# Mutating a helical minibinder against a Kocuria YlxR family protein

Target, a YlxR family protein from Kocuria: MRGNYPNQGCVHFVEHVVRRTCIGCRTVDEPDHLLRLTLSAVETEPVVVVDEDRVLGGRGAWVHPDERCVQTAVKRGAFNRAFRRRVDATAAVHQIERVTRTAGTAQE

Starting binder, 82 residues: SPRQARIRYLEREIRWTRADIETVRRSLARARRDLRRAQAEGGEDAERQIRRARRVIREDRQDIEQDEQMLRELEAQLAALQ

Folding the sequences together gives this model.
């Protein structure tokens, strides 16, 4: 039996869910639940920047917008590991912590 | 349009995945050099340095394999829309 399968073209729109791992808690999650981090173009010690609009190129790292995840990433040196080199994450950490702290405080 | 938005999405994911692969390939090459140096020099910390380099090599190879698979899947999805 030569096989009985449709010879009509199928539209192969396979929904592929891209998932990312938070560098803090190491949990896999949807990209929409995470912040994308990437490196500035500074040549000596690159600075980690938050790619808020998801328009920047280059290597990415991902973290929950959650103080616990960010603090864990700092404590464990996760930024250097994620980018495979020494990086300056200070400004990005402060930006994330400030935003998460403000959102919690503005609840009332 | 929804088709064009999906094409832009796939193109962005492909660009990111390629950048990730490039980054990890550079890390892998560095780890292989570190391994060769540690084996050649020896010394008090040679065994620790060798174990560290081998761990990085193993992890980087796994990451590249996963990223290359993701890249093939993304490229296939993009091709299906074009």

The site was rich in arginine, and the binder met it with two helices. On helix 1, W16 lay against target R36, R54 and W62 and hydrogen-bonded to the backbone of target L56, while E13 and D20 formed salt bridges with target R20 and R59, respectively. On helix 2, D60 and D63 paired with target R84, and M70 rested on target V18.

All structures and binding changes here came from a computational model, and none was measured. Each step was compared with the parent sequence, meaning the best design up to that point.

## Step 1. D63N

Binder D63, on helix 2, formed a salt bridge with target R84. Were the binder to take on D63N, the predicted result would be a large loss of binding.

The variant could not be placed reliably on the target. Asparagine is about the size of aspartate but neutral, so the missing charge was the likely cause. The mutation was dropped.

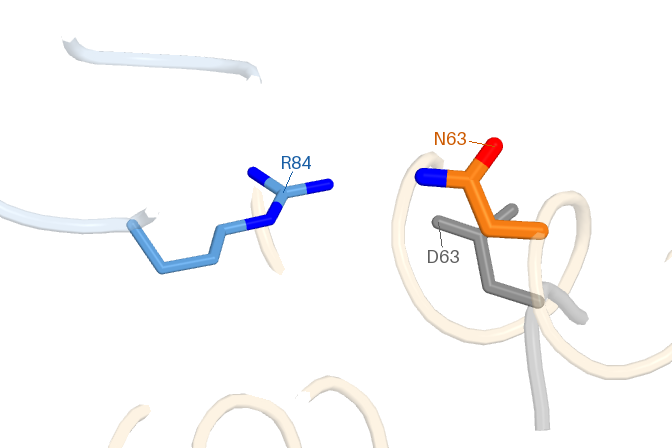
D63N beside target R84, with the old side chain in gray, the new one in orange and target residues in blue. The close-ups each come from a single predicted structure, whose polar contacts are dashed; the description keeps to bonds found in a majority of the models.

## Step 2. E73D

Binder E73, on helix 2, had no lasting contact with the target. Our model suggested that E73D hindered recognition of the target.

D73 settled against target H16, so the contacts did not explain the decline. Aspartate favors a helix less than glutamate does, which may have mattered. E73 stayed.

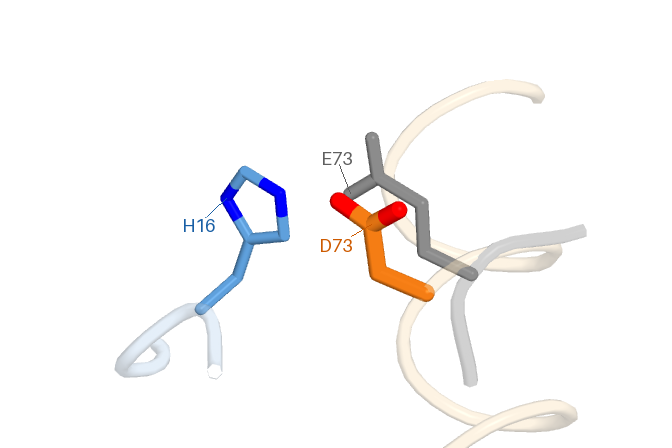
E73D with target H16.

## Step 3. R12Y/A19L

On binder helix 1, R12 grazed target R54 and A19 sat against target G58. After R12Y/A19L, the binder showed a steep loss in predicted affinity relative to the parent sequence.

No dependable binding geometry emerged. Leucine may have been too large where the helix approached a glycine, or tyrosine a poor substitute for the flexible arginine. The effects could not be separated, and neither mutation was kept.

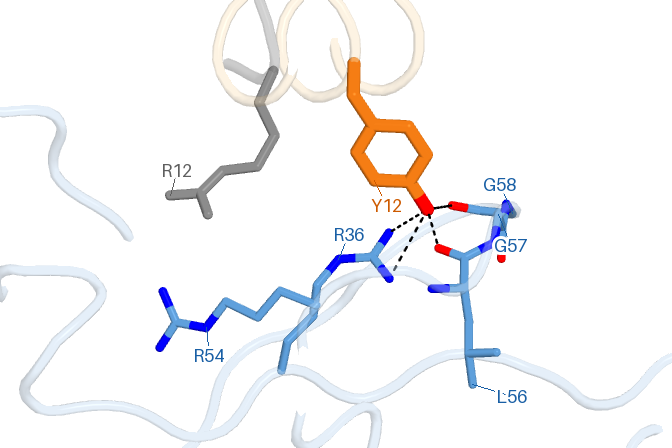
R12Y with target R36, R54 and L56 to G58.

## Step 4. M70I/L81F

On binder helix 2, M70 rested on target V18, while L81 made no persistent target contact. With M70I/L81F, the expected result was a loss of binding.

Neither new side chain engaged the target steadily. Shorter, branched isoleucine perhaps could not reach V18 as methionine had, though L81F may have contributed too. Both were discarded.

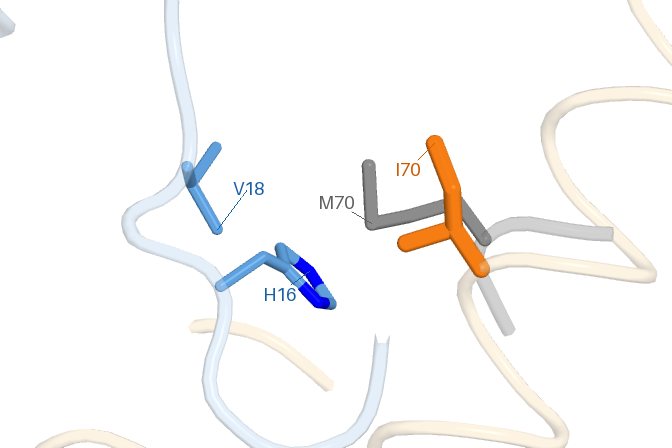
M70I with target H16 and V18.

## Step 5. L74F

Binder L74, on helix 2, only brushed target V18. The model suggested that L74F severely hindered recognition of the target.

The complex became too uncertain to read contacts from. A rigid aromatic ring may have crowded the interface or disturbed the fit between the binder's helices. L74 was retained.

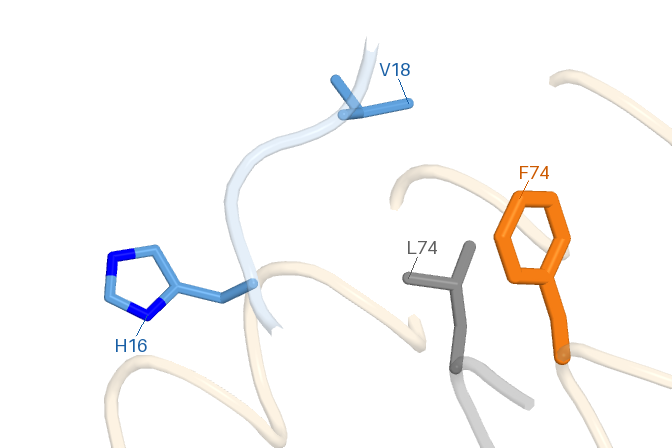
L74F with target H16 and V18.

## Step 6. D20N/T23I

Binder D20 lay against target R59, formed a salt bridge with it and hydrogen-bonded to the backbone of target G60. One turn along helix 1, T23 touched target R59 and R84. After D20N/T23I, computed affinity fell below that of the parent sequence.

N20 kept the packing and the hydrogen bond but lost the salt bridge, and I23 touched R59 but no longer R84. Either loss could have been responsible, and the pair was set aside.

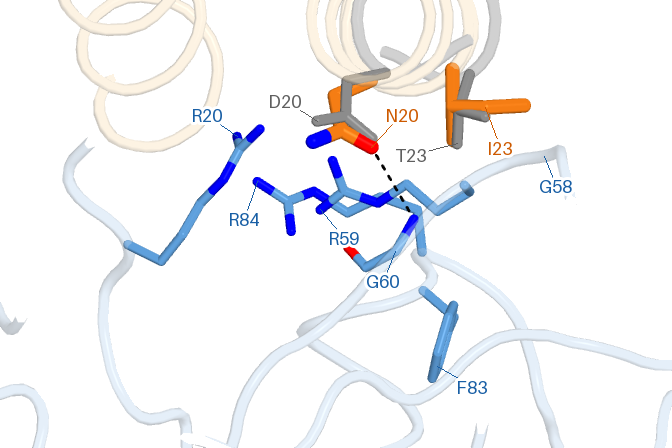
D20N/T23I among target R20, G58 to G60, F83 and R84.

## Step 7. Y9R/S27Q

On binder helix 1, Y9 lightly touched target V18 and S27 lay against target R84. Were the binder to take on Y9R/S27Q, the modelled result would be much weaker binding.

The model found no convincing placement. R9 added positive charge toward an already basic target, and Q27 needed more room than serine, so either could have interfered. Neither was carried forward.

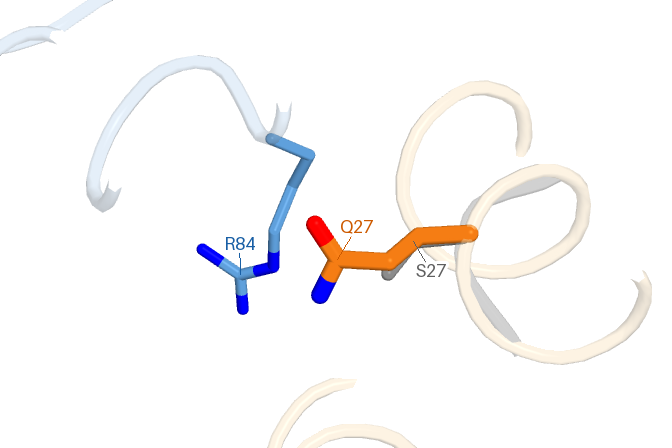
S27Q near target R84, with the variant superimposed on the earlier design's pose.

## Step 8. S27T

Binder S27, next to target R84, was now mutated alone. Our model suggested that S27T strongly impaired recognition of the target.

The binding arrangement was again unresolved. Threonine keeps the hydroxyl and adds only a methyl group on the beta carbon. Together with the glutamine variant, this suggested little spare room at position 27, and serine stayed.

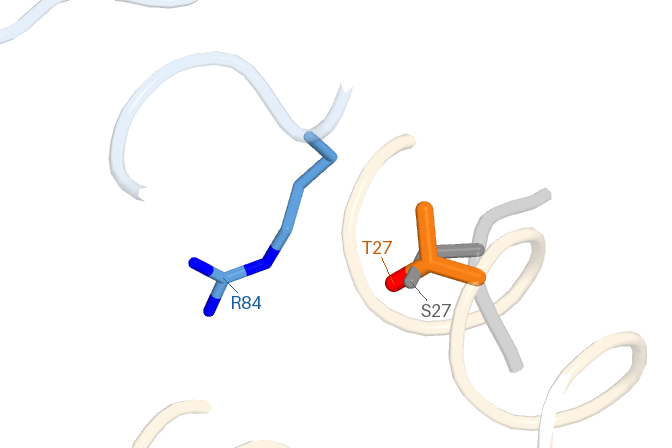
S27T beside target R84.

## Step 9. R6M/D63E

Binder R6, early in helix 1, skimmed target V14 and E15, while binder D63 paired with target R84. After R6M/D63E, the binder showed a large gain in predicted affinity over the parent sequence.

E63 formed salt bridges with both target R59 and R84, and M6 had no steady contact. Glutamate's extra methylene probably let the charge reach both arginines. Removing a positive charge at position 6 may also have helped, so neither mutation could take sole credit. This variant became the parent sequence.

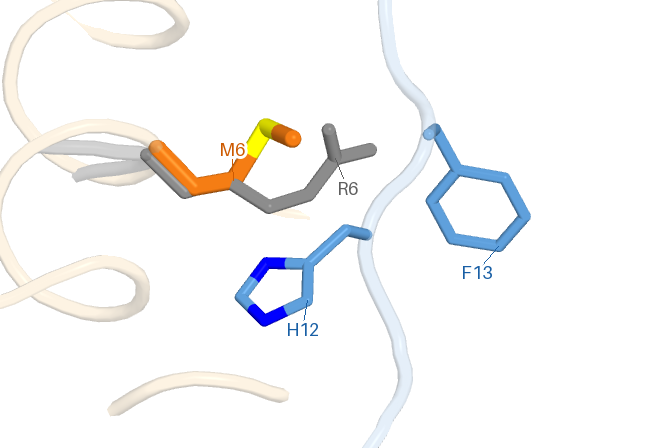
R6M near target H12 and F13, with the old binder superimposed on the new pose.

## Step 10. V56F

Binder V56, on helix 2, did not steadily touch the target. With V56F, the computed result was an improvement in binding.

F56 lay against target R81, and binder D60 gained a salt bridge to the same arginine. An aromatic face suits arginine's long stem and flat guanidinium group, and the ring may have held R81 within reach of D60. V56F joined R6M/D63E in the parent sequence.

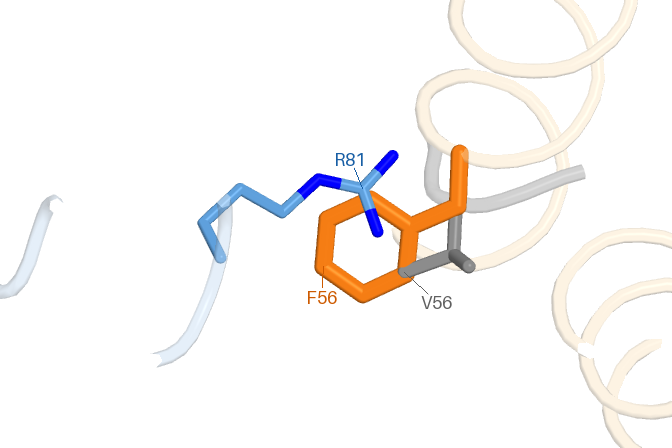
V56F with target R81.

## Step 11. L10F/E63R

Binder L10, on helix 1, rested on target V14, and binder E63 bridged target R59 and R84. The model suggested that L10F/E63R greatly hindered recognition of the target.

F10 only grazed target V17. R63 hydrogen-bonded to the backbone of target G60 but brought a like charge close to target R59. The binder shifted, losing the hydrogen bonds from its R12 and W16 to the target backbone and the salt bridge from its E13 to target R20. New contacts, including binder E59 with target R84 and binder D60 with target R59, apparently did not compensate. Charge repulsion was a plausible cause, although L10F was not tested alone. Both mutations were dropped.

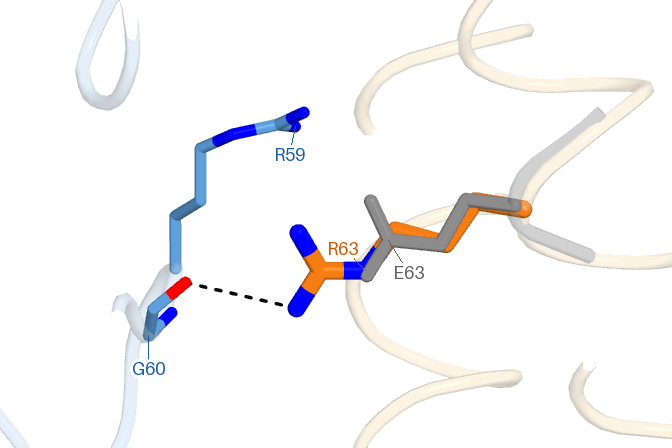
E63R near target R59 and G60, with the old binder superimposed on the new pose.

## Step 12. R12M/E63Q

In the parent sequence, binder R12 lay along target R54 and hydrogen-bonded to its backbone, while binder E63 paired with target R59 and R84. After R12M/E63Q, expected affinity was far below the parent's.

No trustworthy complex was obtained. Methionine could not supply arginine's side-chain hydrogen bond, and glutamine lacked glutamate's charge. The latter echoed D63N, but either mutation might have done the damage. Neither was kept.

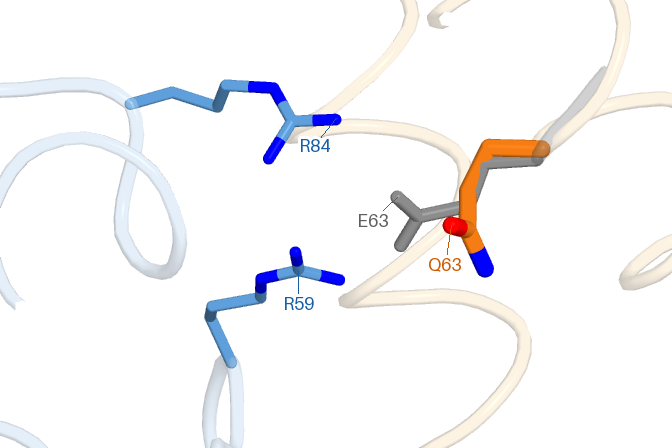
E63Q near target R59 and R84, with the variant superimposed on the earlier design's pose.

## Step 13. A19H

Binder A19 sat against target G58. Were the binder to take on A19H, the predicted result would be a major loss of binding.

H19 hardly touched G58, and the binder moved. Binder R12 and W16 lost their hydrogen bonds to the target backbone, and binder D20 lost its salt bridge to target R59. New pairings formed, such as binder E13 with target R54. As with the earlier leucine variant, a larger side chain probably kept helix 1 from seating against the loop. Alanine stayed.

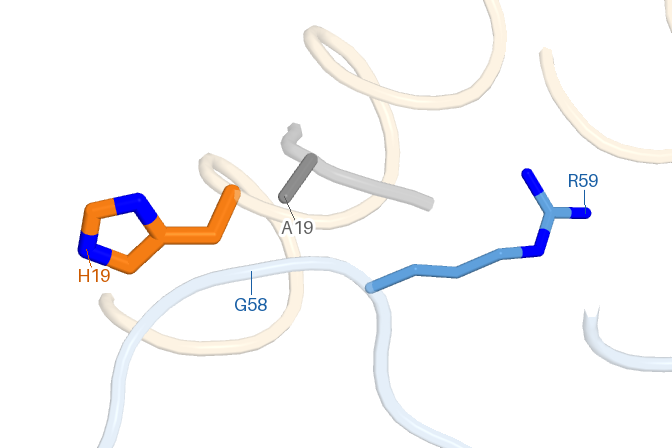
A19H with target G58 and R59.

## Step 14. Q77L

Binder Q77, late in helix 2, now rested on target V14. Our model suggested that Q77L did not appreciably affect recognition of the target.

L77 lay against target V17 instead. Exchanging one valine contact for another seemed an even trade, and the parent sequence was kept.

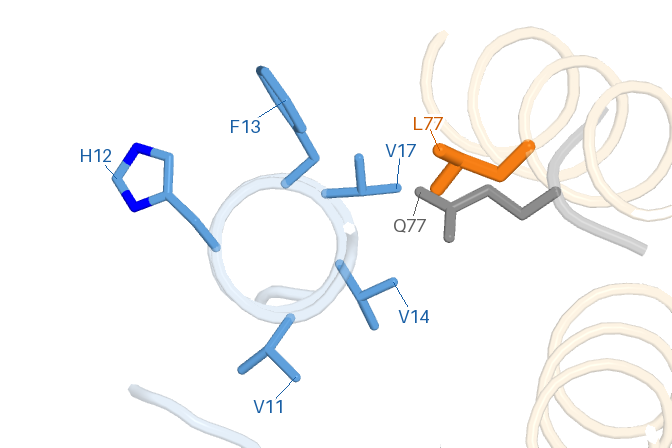
Q77L with target V11 to V14 and V17.

## Step 15. E13K

Binder E13 touched target V18 and formed a salt bridge with target R20. After E13K, predicted affinity dropped sharply relative to the parent sequence.

The model could not settle on a bound position. Lysine presumably replaced attraction to R20 with repulsion, and E13 was retained.

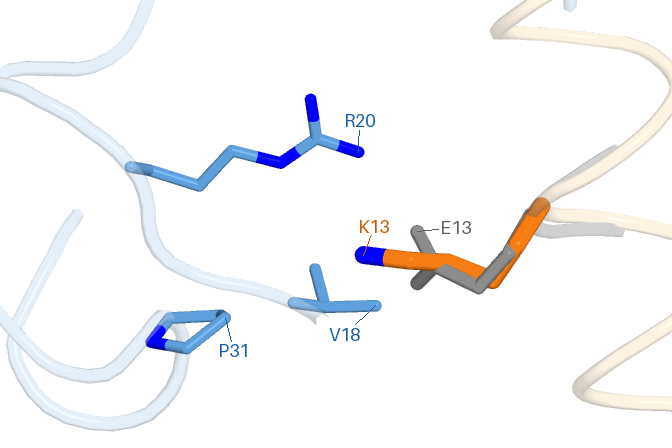
E13K near target V18, R20 and P31, with the variant superimposed on the earlier design's pose.

## Step 16. D60E

Binder D60 formed salt bridges with target R81 and R84. With D60E, the modelled result was a loss of binding.

E60 kept both bridges, so the contacts offered no explanation. Aspartate may already have had enough reach, leaving the extra length to add only flexibility or strain. D60 stayed.

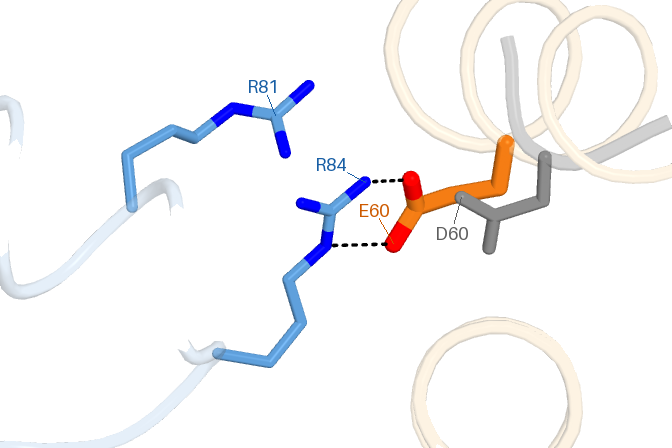
D60E with target R81 and R84.

## Step 17. M6V

By this point binder M6 rested on target V14. The model suggested that M6V left recognition of the target about the same.

V6 touched target C10, while binder Q77 came against target F13 and hydrogen-bonded to its backbone. This edge of the interface seemed to accept either nonpolar residue. Methionine was kept.

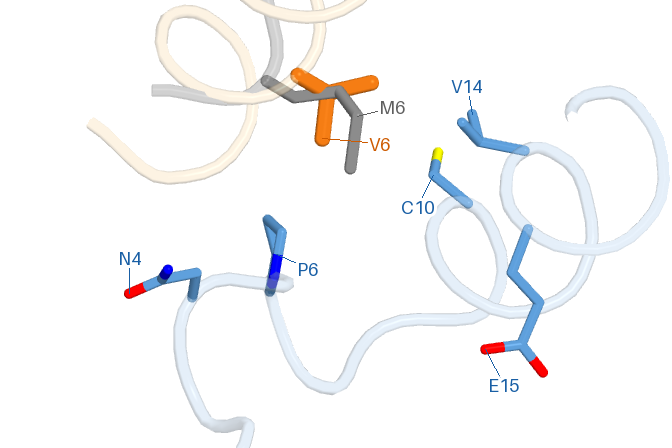
M6V with target N4, P6, C10, V14 and E15.

## Step 18. R12A

Binder R12 lay along target R54 and hydrogen-bonded to its backbone. After R12A, the binder showed a large loss in computed affinity relative to the parent sequence.

A12 made no steady target contact, and a new contact between binder Q77 and target F13 did not offset this. Tyrosine and methionine had also fared badly here, though in double mutants. Arginine's reach and hydrogen bonding apparently outweighed the cost of its positive charge, and R12 stayed.

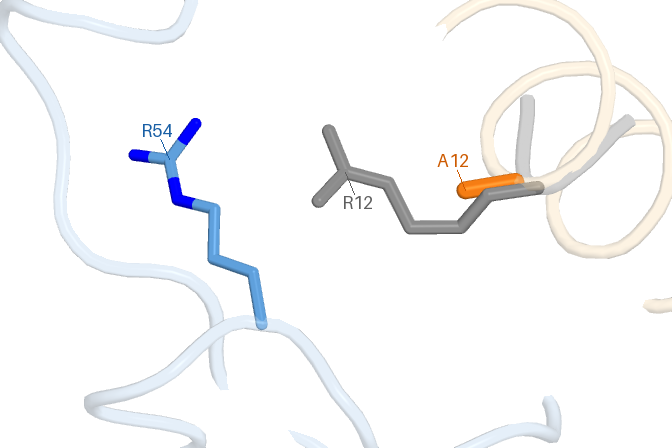
R12A with target R54.

## The final design

The best design was the one from step 10, carrying R6M/V56F/D63E, and it was predicted to bind far better than the starting binder.

Final sequence: SPRQAMIRYLEREIRWTRADIETVRRSLARARRDLRRAQAEGGEDAERQIRRARRFIREDRQEIEQDEQMLRELEAQLAALQ

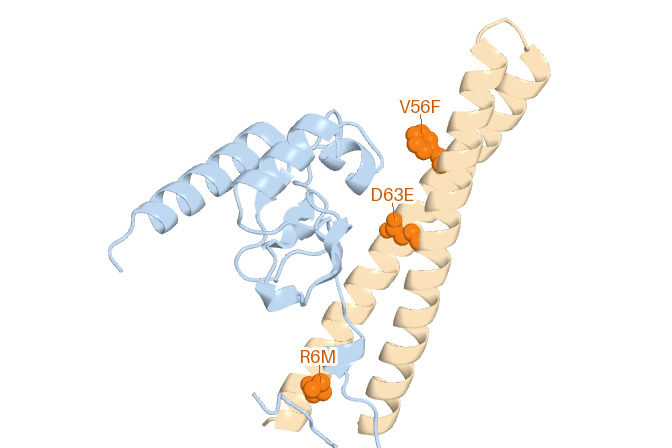
The final complex, with the target in pale blue, the binder in pale orange and side chains that differ from the start as orange spheres.

## What this target wants from a binder

The predictions favored acidic side chains facing the target's arginines. Binder E13 paired with target R20, D20 with R20 and R59, E59 with R81, D60 with R81 and R84, and E63 with R59 and R84. Length appeared to matter: aspartate was preferred at binder position 60, while the best designs carried glutamate at 63.

They also favored close contact with the target loop from R54 to G60. Binder R12, W16 and D20 hydrogen-bonded to its backbone, and the small A19 sat against it. W16 was never mutated, so the case for it rested on its contacts.

Farther out, the model favored phenylalanine at binder position 56 against target R81. Binder M6, Y9, L10 and M70 covered target V14 and V18, and positions 6 and 77 each tolerated a nonpolar substitute.

The changes to avoid, by these predictions, were neutralizing or reversing the interface acids, removing binder R12, enlarging binder positions 19, 27 or 74, and shortening binder E73.